# Side chains at the interface of a minibinder and ribosomal protein uS15

The target is small ribosomal subunit protein uS15 from Chlamydia abortus.

Target sequence: MSLDKGTKEEITKKFQLHEKDTGSADVQIAILTEHITELKEHLKRSPKDQNSRLALLKLVGQRRKLLEYLNSTDTERYKNLISRLNLRK

Starting binder sequence: DDDETAATAEILKFLISLIAERARRADDPDSPRNRAIVRLGAEALADYERTGSSARMYAWFRRYPND

Structure prediction before any mutation:
């Protein structure tokens, strides 16, 4: 089963830059992080799912690119986001 | 920058471990392909531990994405 809808809405509200923000790098990275976690847990249960493995690698690549963009444009937002998402160790 | 790379590396490590475990439990775990998957996966993980670079893990995964 996919990520809880209420959890996705909570993530969007926590990371949006303002109430109408549905597409900022912060929001996109936060949602990608939750999707990555969901796929990782799915793959623990269904290791042979080729589509999910490909999707997981794609999402990780997308998140990495957005994080590089954010770090290059606003290092303080990048550091705050990294901390809030526990992307350090 | 290193912090983001470490978090990405954890996901790559998970994927490598998952695929290697599947190869160890396959119907023919001693096949040259399955043995190579396990060995090269372990080498990629060790390289990350030694150097901090995820480059070899990425190269490994591109080679064995769908086993």
């Amino acid at each position: 089963m996919s990520l809880d809808k209420g959890t996705k809405e909570e993530i969007t509200k926590k990371f949006q830059l303002h109430e109408k923000d549905t597409g900022s790098a912060d929001v996109q990275i936060a949602i990608l992080t939750e999707h990555i976690t969901e796929l990782k847990e799915h793959l623990k249960r269904s290791p042979k799912d080729q589509n999910s493995r490909l999707a997981l690698l794609k999402l990780v690549g997308q998140r990495r690119k957005l994080l590089e963009y954010l770090n290059s444009t606003d290092t303080e937002r990048y550091k705050n986001l990294i901390s809030r998402l526990n992307l350090r160790k | 920058d290193d912090d983001e790379t470490a978090a990405t590396a954890e996901i790559l490590k998970f994927l490598i471990s998952l695929i290697a475990e599947r190869a160890r439990r396959a119907d023919d775990p001693d096949s040259p392909r399955n043995r190579a998957i396990v060995r090269l996966g372990a080498e990629a993980l060790a390289d990350y531990e030694r150097t901090g670079s995820s480059a070899r893990m990425y190269a490994w995964f591109r080679r064995y994405p769908n086993d």

All structures and changes in binding described here are computed predictions, not laboratory measurements.

## Helices 1 and 3 of the binder

Round 1 changes Ile11 to Tyr in the binder's helix 1 and Asn66 to His in its tail. The starting design, which is the first reference, cannot be placed reliably on the target, so neither old residue has known partners. After these substitutions, does the binder bind more or less avidly?

Prediction: Less avidly, it seems. The variant's placement is also uncertain, leaving no contacts to explain the loss or to separate the two substitutions. Both are dropped.

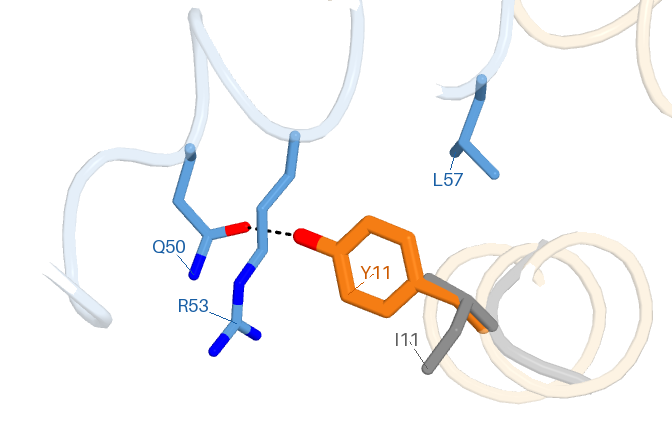
Ile11 to Tyr near target Gln50, Arg53 and Leu57, with the old binder laid onto the new pose; the old side chain is gray, the new one orange and the target's residues blue. Here and below, any dashes link polar atoms that lie close in one sampled model; a bond that most other predictions lack is treated as absent in the text.

Round 2 changes Tyr58 to Arg in the binder's helix 3, again with no dependable contacts to start from. True or false: this variant would outperform the reference in binding the target.

Prediction: False, it is expected to underperform, and Tyr58 stays. No trustworthy arrangement emerges. Trading an aromatic ring for a positive charge may suit this arginine- and lysine-rich target poorly, but that is a guess from chemistry alone.

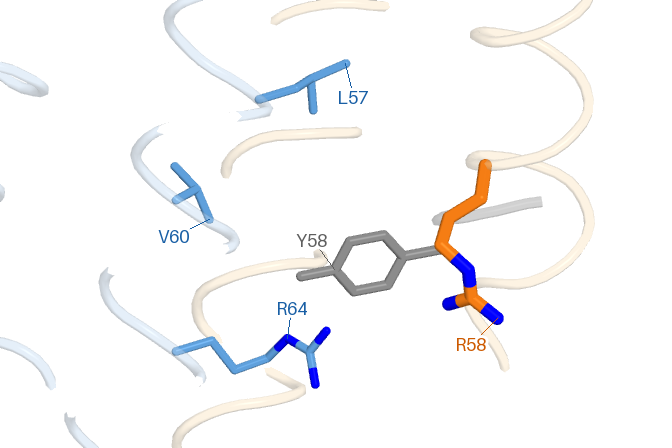
Tyr58 to Arg, with target Leu57, Val60 and Arg64.

Round 3 changes Arg22 to Glu in the binder's helix 1 and Ala59 to Arg in helix 3. What the old residues touch is likewise unknown. How would the pair change the interaction with the target?

Prediction: It would strengthen the modelled interaction, and this variant becomes the reference. The binder now takes a definite position, with its Glu22 lying against target Lys48 and forming a salt bridge to target Arg53. Binder Arg59 finds no lasting partner. Replacing repulsion with attraction at position 22 is a plausible reason, although this round cannot divide the credit.

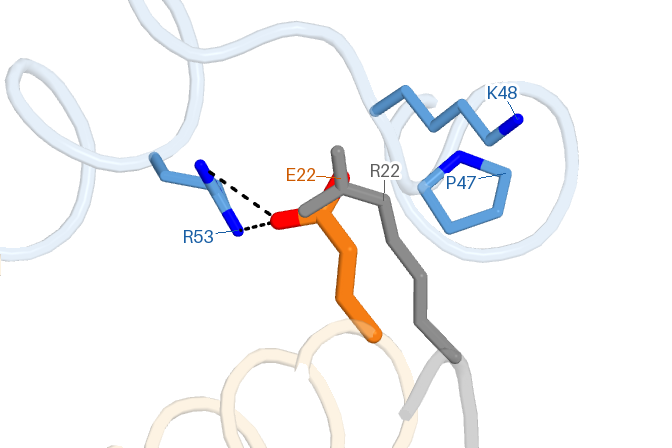
Arg22 to Glu, with target Pro47, Lys48 and Arg53.

## Around the target's Arg64, Leu57 and Lys48

Round 4 changes Glu4 to Gly in the binder's opening loop and Ala6 to Pro in helix 1. Glu4 forms a salt bridge with target Arg64 but sits near the like charge of target Glu68, while Ala6 rests against target Lys89. How do these substitutions change affinity?

Prediction: They probably leave the computed affinity about unchanged, and neither is kept. Gly4 only grazes target Arg64 and Tyr78, and Pro6 has no consistent contact. Binder Asp2 and Asp3 now meet target Arg64, the former through a backbone hydrogen bond, so the loop may be compensating for the lost bridge.

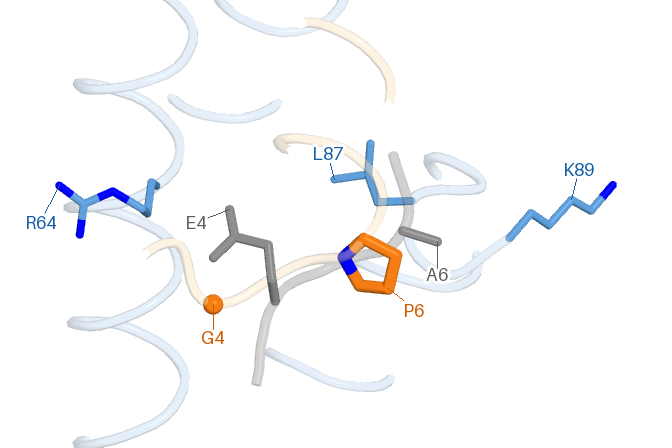
Glu4 to Gly and Ala6 to Pro, with target Arg64, Leu87 and Lys89.

Round 5 changes Phe61 to Trp in the binder's helix 3, where the phenyl ring lies against target Leu57. Can you tell whether binding gets worse or better?

Prediction: Most likely neither, as modelled, and Phe61 stays. With tryptophan, however, the binder's position becomes uncertain, so there is no telling whether the larger ring keeps the same contact.

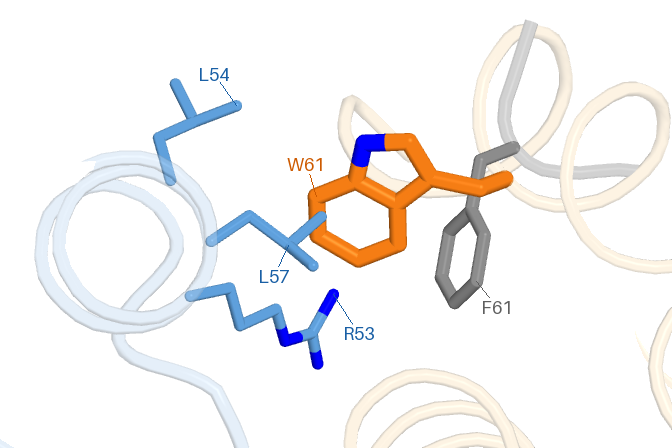
Phe61 to Trp, with target Arg53, Leu54 and Leu57 and the old binder laid onto the new pose.

Round 6 changes the binder's Glu22 to Arg, leaving Arg59 in place. The glutamate touches target Lys48 and pairs with target Arg53. After this substitution, does the binder bind more or less avidly?

Prediction: Less avidly, the modelling suggests, and Glu22 is retained. The binder no longer settles into a clear position. This reversal isolates position 22 and supports the inference that an acid suits this basic patch, whereas arginine is repelled. Arg59 without Glu22 is not enough.

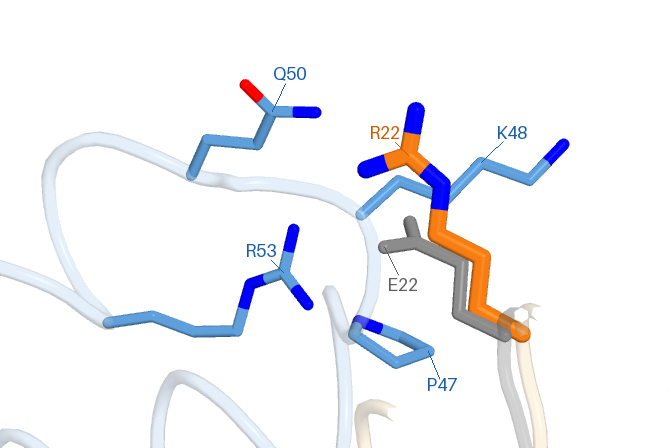
Glu22 to Arg, with target Pro47, Lys48, Gln50 and Arg53.

## Early helix 1 and the binder's tail

Round 7 changes Thr8 to Ser in the binder's helix 1, where threonine only brushes target Val60 and Arg63. True or false: the serine variant would outperform the reference in binding.

Prediction: True, it is predicted to outperform it, and Ser8 is carried forward. Serine brushes the same residues. Elsewhere, binder Tyr58 moves from target Arg64 to Leu57, and binder Glu4 is no longer close to target Glu68. Removing a methyl group may let the helix settle more comfortably, though the local contacts do not explain the gain.

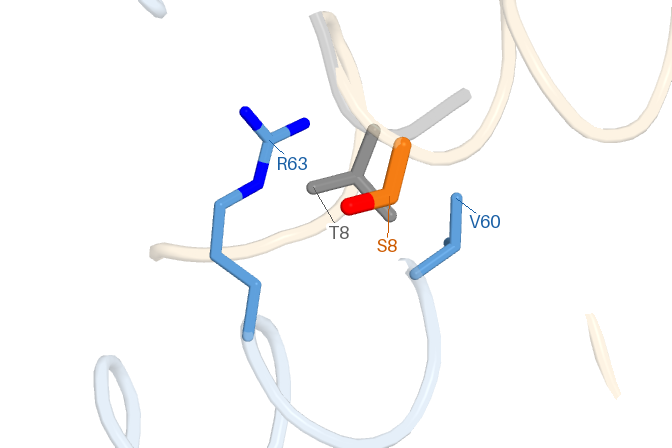
Thr8 to Ser, with target Val60 and Arg63.

Round 8 changes Asp67 to Ser at the tip of the binder's tail, where aspartate makes only glancing contact with target Gln50. How would this change the interaction?

Prediction: It would strengthen the predicted interaction, and Ser67 joins the reference. Serine has no steady partner, but its neighbour Asn66 now rests on target Leu54. At the binder's other end, Asp3 meets target Arg88, and Glu4 meets target Leu67 while losing its salt bridge to target Arg64. The benefit therefore looks indirect, perhaps arising from a repositioned tail.

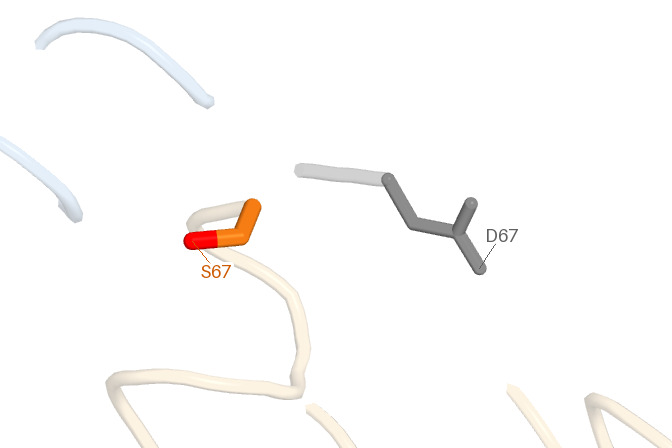
Asp67 to Ser, with the old binder laid onto the new pose and no target residue near enough to draw.

## Helix 1 opposite the target's Arg53

Round 9 changes Leu18 to Trp in the binder's helix 1. The leucine sits against target Leu43 and Pro47. How does this substitution change affinity?

Prediction: It probably lowers the computed affinity by a large margin, so Leu18 stays. Tryptophan keeps both partners, reaches target Lys48 and Arg53, and forms a hydrogen bond to the backbone of target Pro47. Yet the whole binder shifts, and the contacts of its opening loop rearrange. The bulky ring may push helix 1 out of a better fit, which extra local contacts cannot repay.

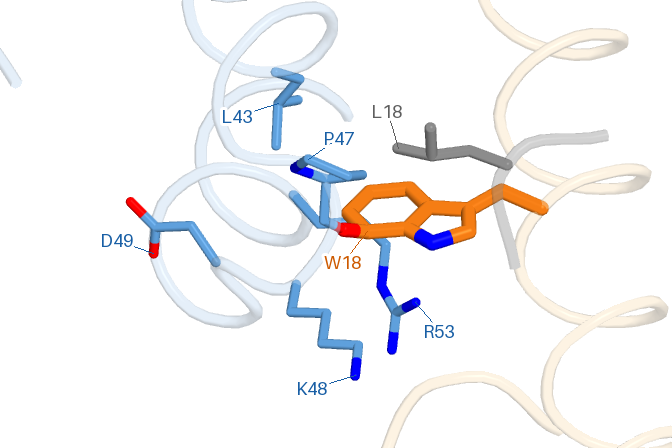
Leu18 to Trp, with target Leu43, Pro47, Lys48, Asp49 and Arg53.

Round 10 changes Ile19 to Arg in the binder's helix 1, where isoleucine leans on target Arg53. Can you tell whether binding gets worse or better?

Prediction: Better, most likely, in the computed complex, and Arg19 is kept. It has only faint contact with target Arg53. Elsewhere, binder Glu4 regains its salt bridge to target Arg64, and binder Ser8 and Glu22 form hydrogen bonds to target Arg63 and Gln50, respectively. Charge alone would argue against this substitution, so the gain may come from these polar contacts along the binder.

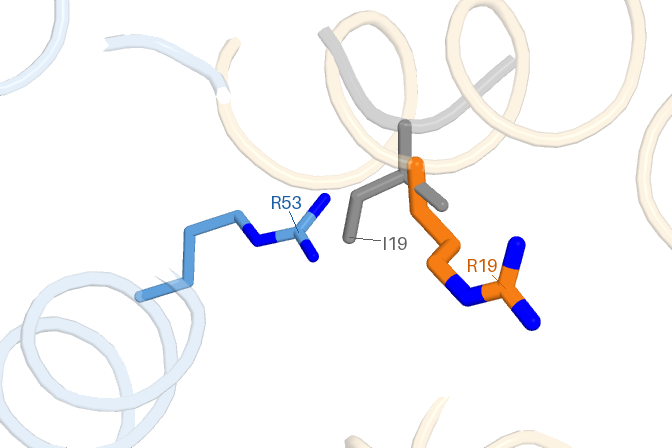
Ile19 to Arg, with target Arg53.

Round 11 changes the binder's Glu22 to Gln and Asn66 to Gly. Glu22 has a hydrogen bond to target Gln50 and a salt bridge to target Arg53, while Asn66 touches target Leu54. After both substitutions, does the binder bind more or less avidly?

Prediction: Less avidly, it seems from the modelling, and neither is adopted. Gln22 and the backbone of Gly66 each form a hydrogen bond to target Arg53, while binder Glu4 and Ser8 lose their polar links to target Arg64 and Arg63. A cost for removing the negative charge at position 22 would fit round 6, but a more flexible tail could also contribute.

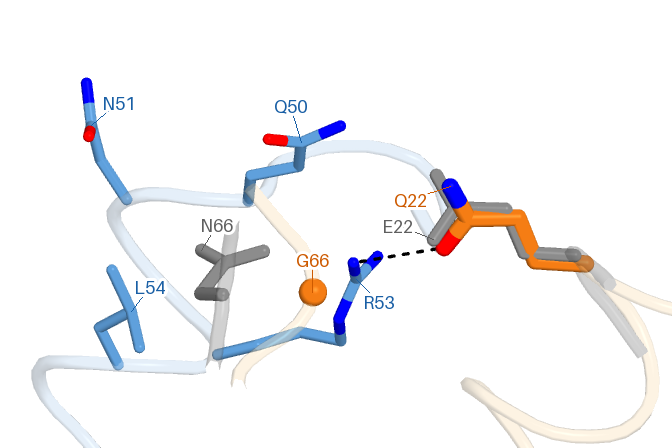
Glu22 to Gln and Asn66 to Gly, with target Gln50, Asn51, Arg53 and Leu54.

## Helix 1 on the target's nonpolar surface

Round 12 changes the binder's Ile11 to Val and Asp27 to Ser. Ile11 nestles among target Ile36, Lys40, Leu56 and Val60, whereas Asp27 lies in a loop with no regular target contact. True or false: this variant would outperform the reference in binding.

Prediction: False, it is expected to underperform, and the reference stands. The shorter valine keeps target Leu56 and Val60 but loses Ile36 and Lys40. Binder Asp1 gains a backbone hydrogen bond to target Arg64 while approaching the like charge of target Glu68. Either substitution, or the combination, could be responsible.

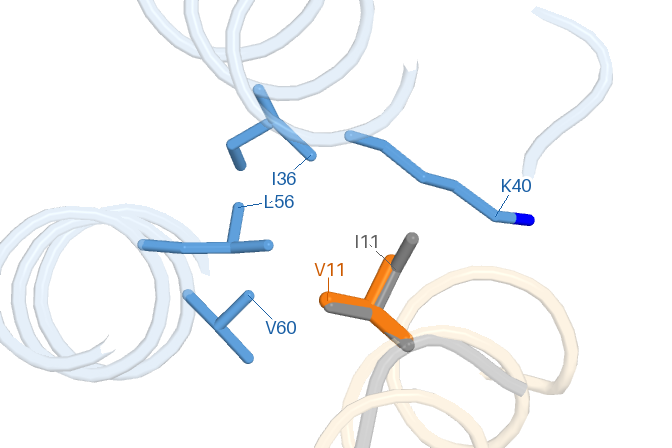
Ile11 to Val in the variant that also carries Ser27, with target Ile36, Lys40, Leu56 and Val60.

Round 13 pairs Ile11 to Val with Pro65 to Phe in the binder's tail. Ile11 starts with the same partners, and Pro65 has no stable contact with the target. How would this pair change the interaction?

Prediction: It would weaken the modelled interaction, and both are discarded. Valine again reaches only target Leu56 and Val60. Phe65 lies against target Arg53 and Leu54, while binder Leu18 loses touch with that arginine. The ring may disturb the existing fit, though its effect is not separated from valine's here.

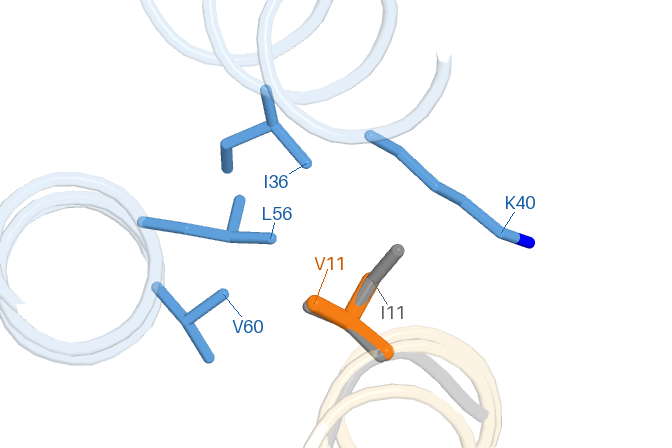
Ile11 to Val in the variant that also carries Phe65, with target Ile36, Lys40, Leu56 and Val60.

Round 14 changes the binder's Ile11 to Val alone, starting from the same contacts with target Ile36, Lys40, Leu56 and Val60. How does this change affinity?

Prediction: It probably leaves the predicted affinity about unchanged, and Ile11 stays. Valine once more gives up target Ile36 and Lys40, which suggests that covering Leu56 and Val60 is sufficient. The losses in rounds 12 and 13 thus seem to involve Asp27 to Ser and Pro65 to Phe, each acting alone or together with valine.

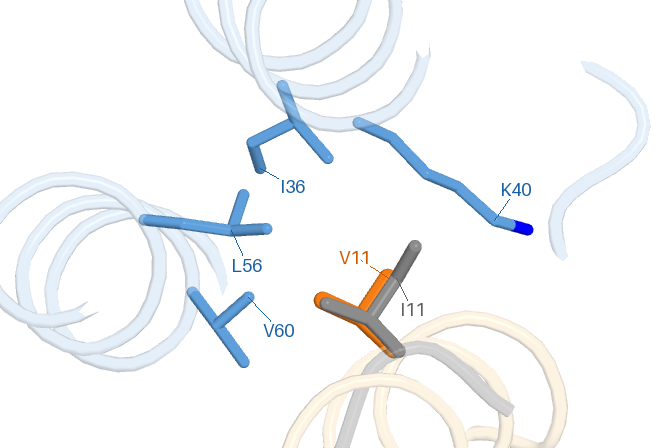
Ile11 to Val alone, with target Ile36, Lys40, Leu56 and Val60.

Round 15 changes Ala7 to Ile in the binder's helix 1, where alanine touches target Leu87. Can you tell whether binding gets worse or better?

Prediction: Most likely neither, as computed, so Ala7 remains. Isoleucine keeps target Leu87 and adds Leu67, and the binder shifts. Its Asp3 gains a salt bridge to target Arg88, but its Glu4, Ser8 and Glu22 lose their polar links to target Arg64, Arg63 and Gln50. These gains and losses may cancel.

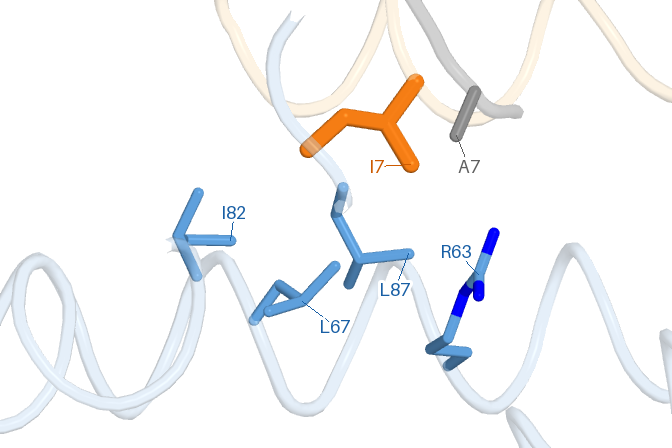
Ala7 to Ile, with target Arg63, Leu67, Ile82 and Leu87.

## The interface as a whole

The best design is the reference from round 10, carrying Thr8 to Ser, Ile19 to Arg, Arg22 to Glu, Ala59 to Arg and Asp67 to Ser. It is predicted to bind far better than the start, with moderate confidence in its interface.

Final binder sequence: DDDETAASAEILKFLISLRAEEARRADDPDSPRNRAIVRLGAEALADYERTGSSARMYRWFRRYPNS

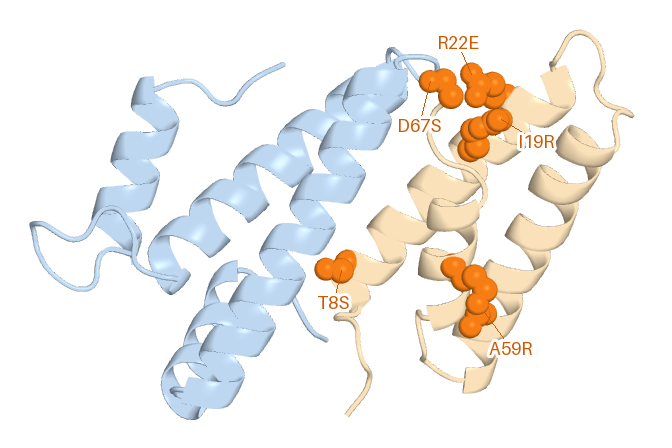
The final complex, with the target pale blue, the binder pale orange and the side chains that differ from the start as orange spheres.

The predictions favor a nonpolar stripe along the binder's helix 1. Its Ile11, Phe14, Leu15 and Leu18 cover a target surface that includes Ile36, Leu43, Leu56, Leu57 and Val60, although positions 14 and 15 are never varied. Position 11 accepts isoleucine or valine, and position 18 strongly prefers leucine to tryptophan. Binder Ala7, Tyr58, Phe61 and Asn66 extend the interface to target Leu87, Arg64, Leu57 and Leu54, respectively, and larger side chains at 7 or 61 bring no predicted gain.

Around this stripe, the predictions favor well-placed polar groups, above all an acid at binder position 22 facing target Arg53 and Gln50. They also favor serine at binder positions 8 and 67 and arginine at 19, apparently through indirect effects. Binder Asp1 and Glu4 pair with target Arg88 and Arg64, though the Glu4 bridge appears dispensable.

In the binder, the predictions argue against arginine at 22 or 58 and especially tryptophan at 18, and more tentatively against serine at 27 or phenylalanine at 65. Added contacts alone are a poor guide to predicted binding on this target, where the fit of the whole helix seems to matter more.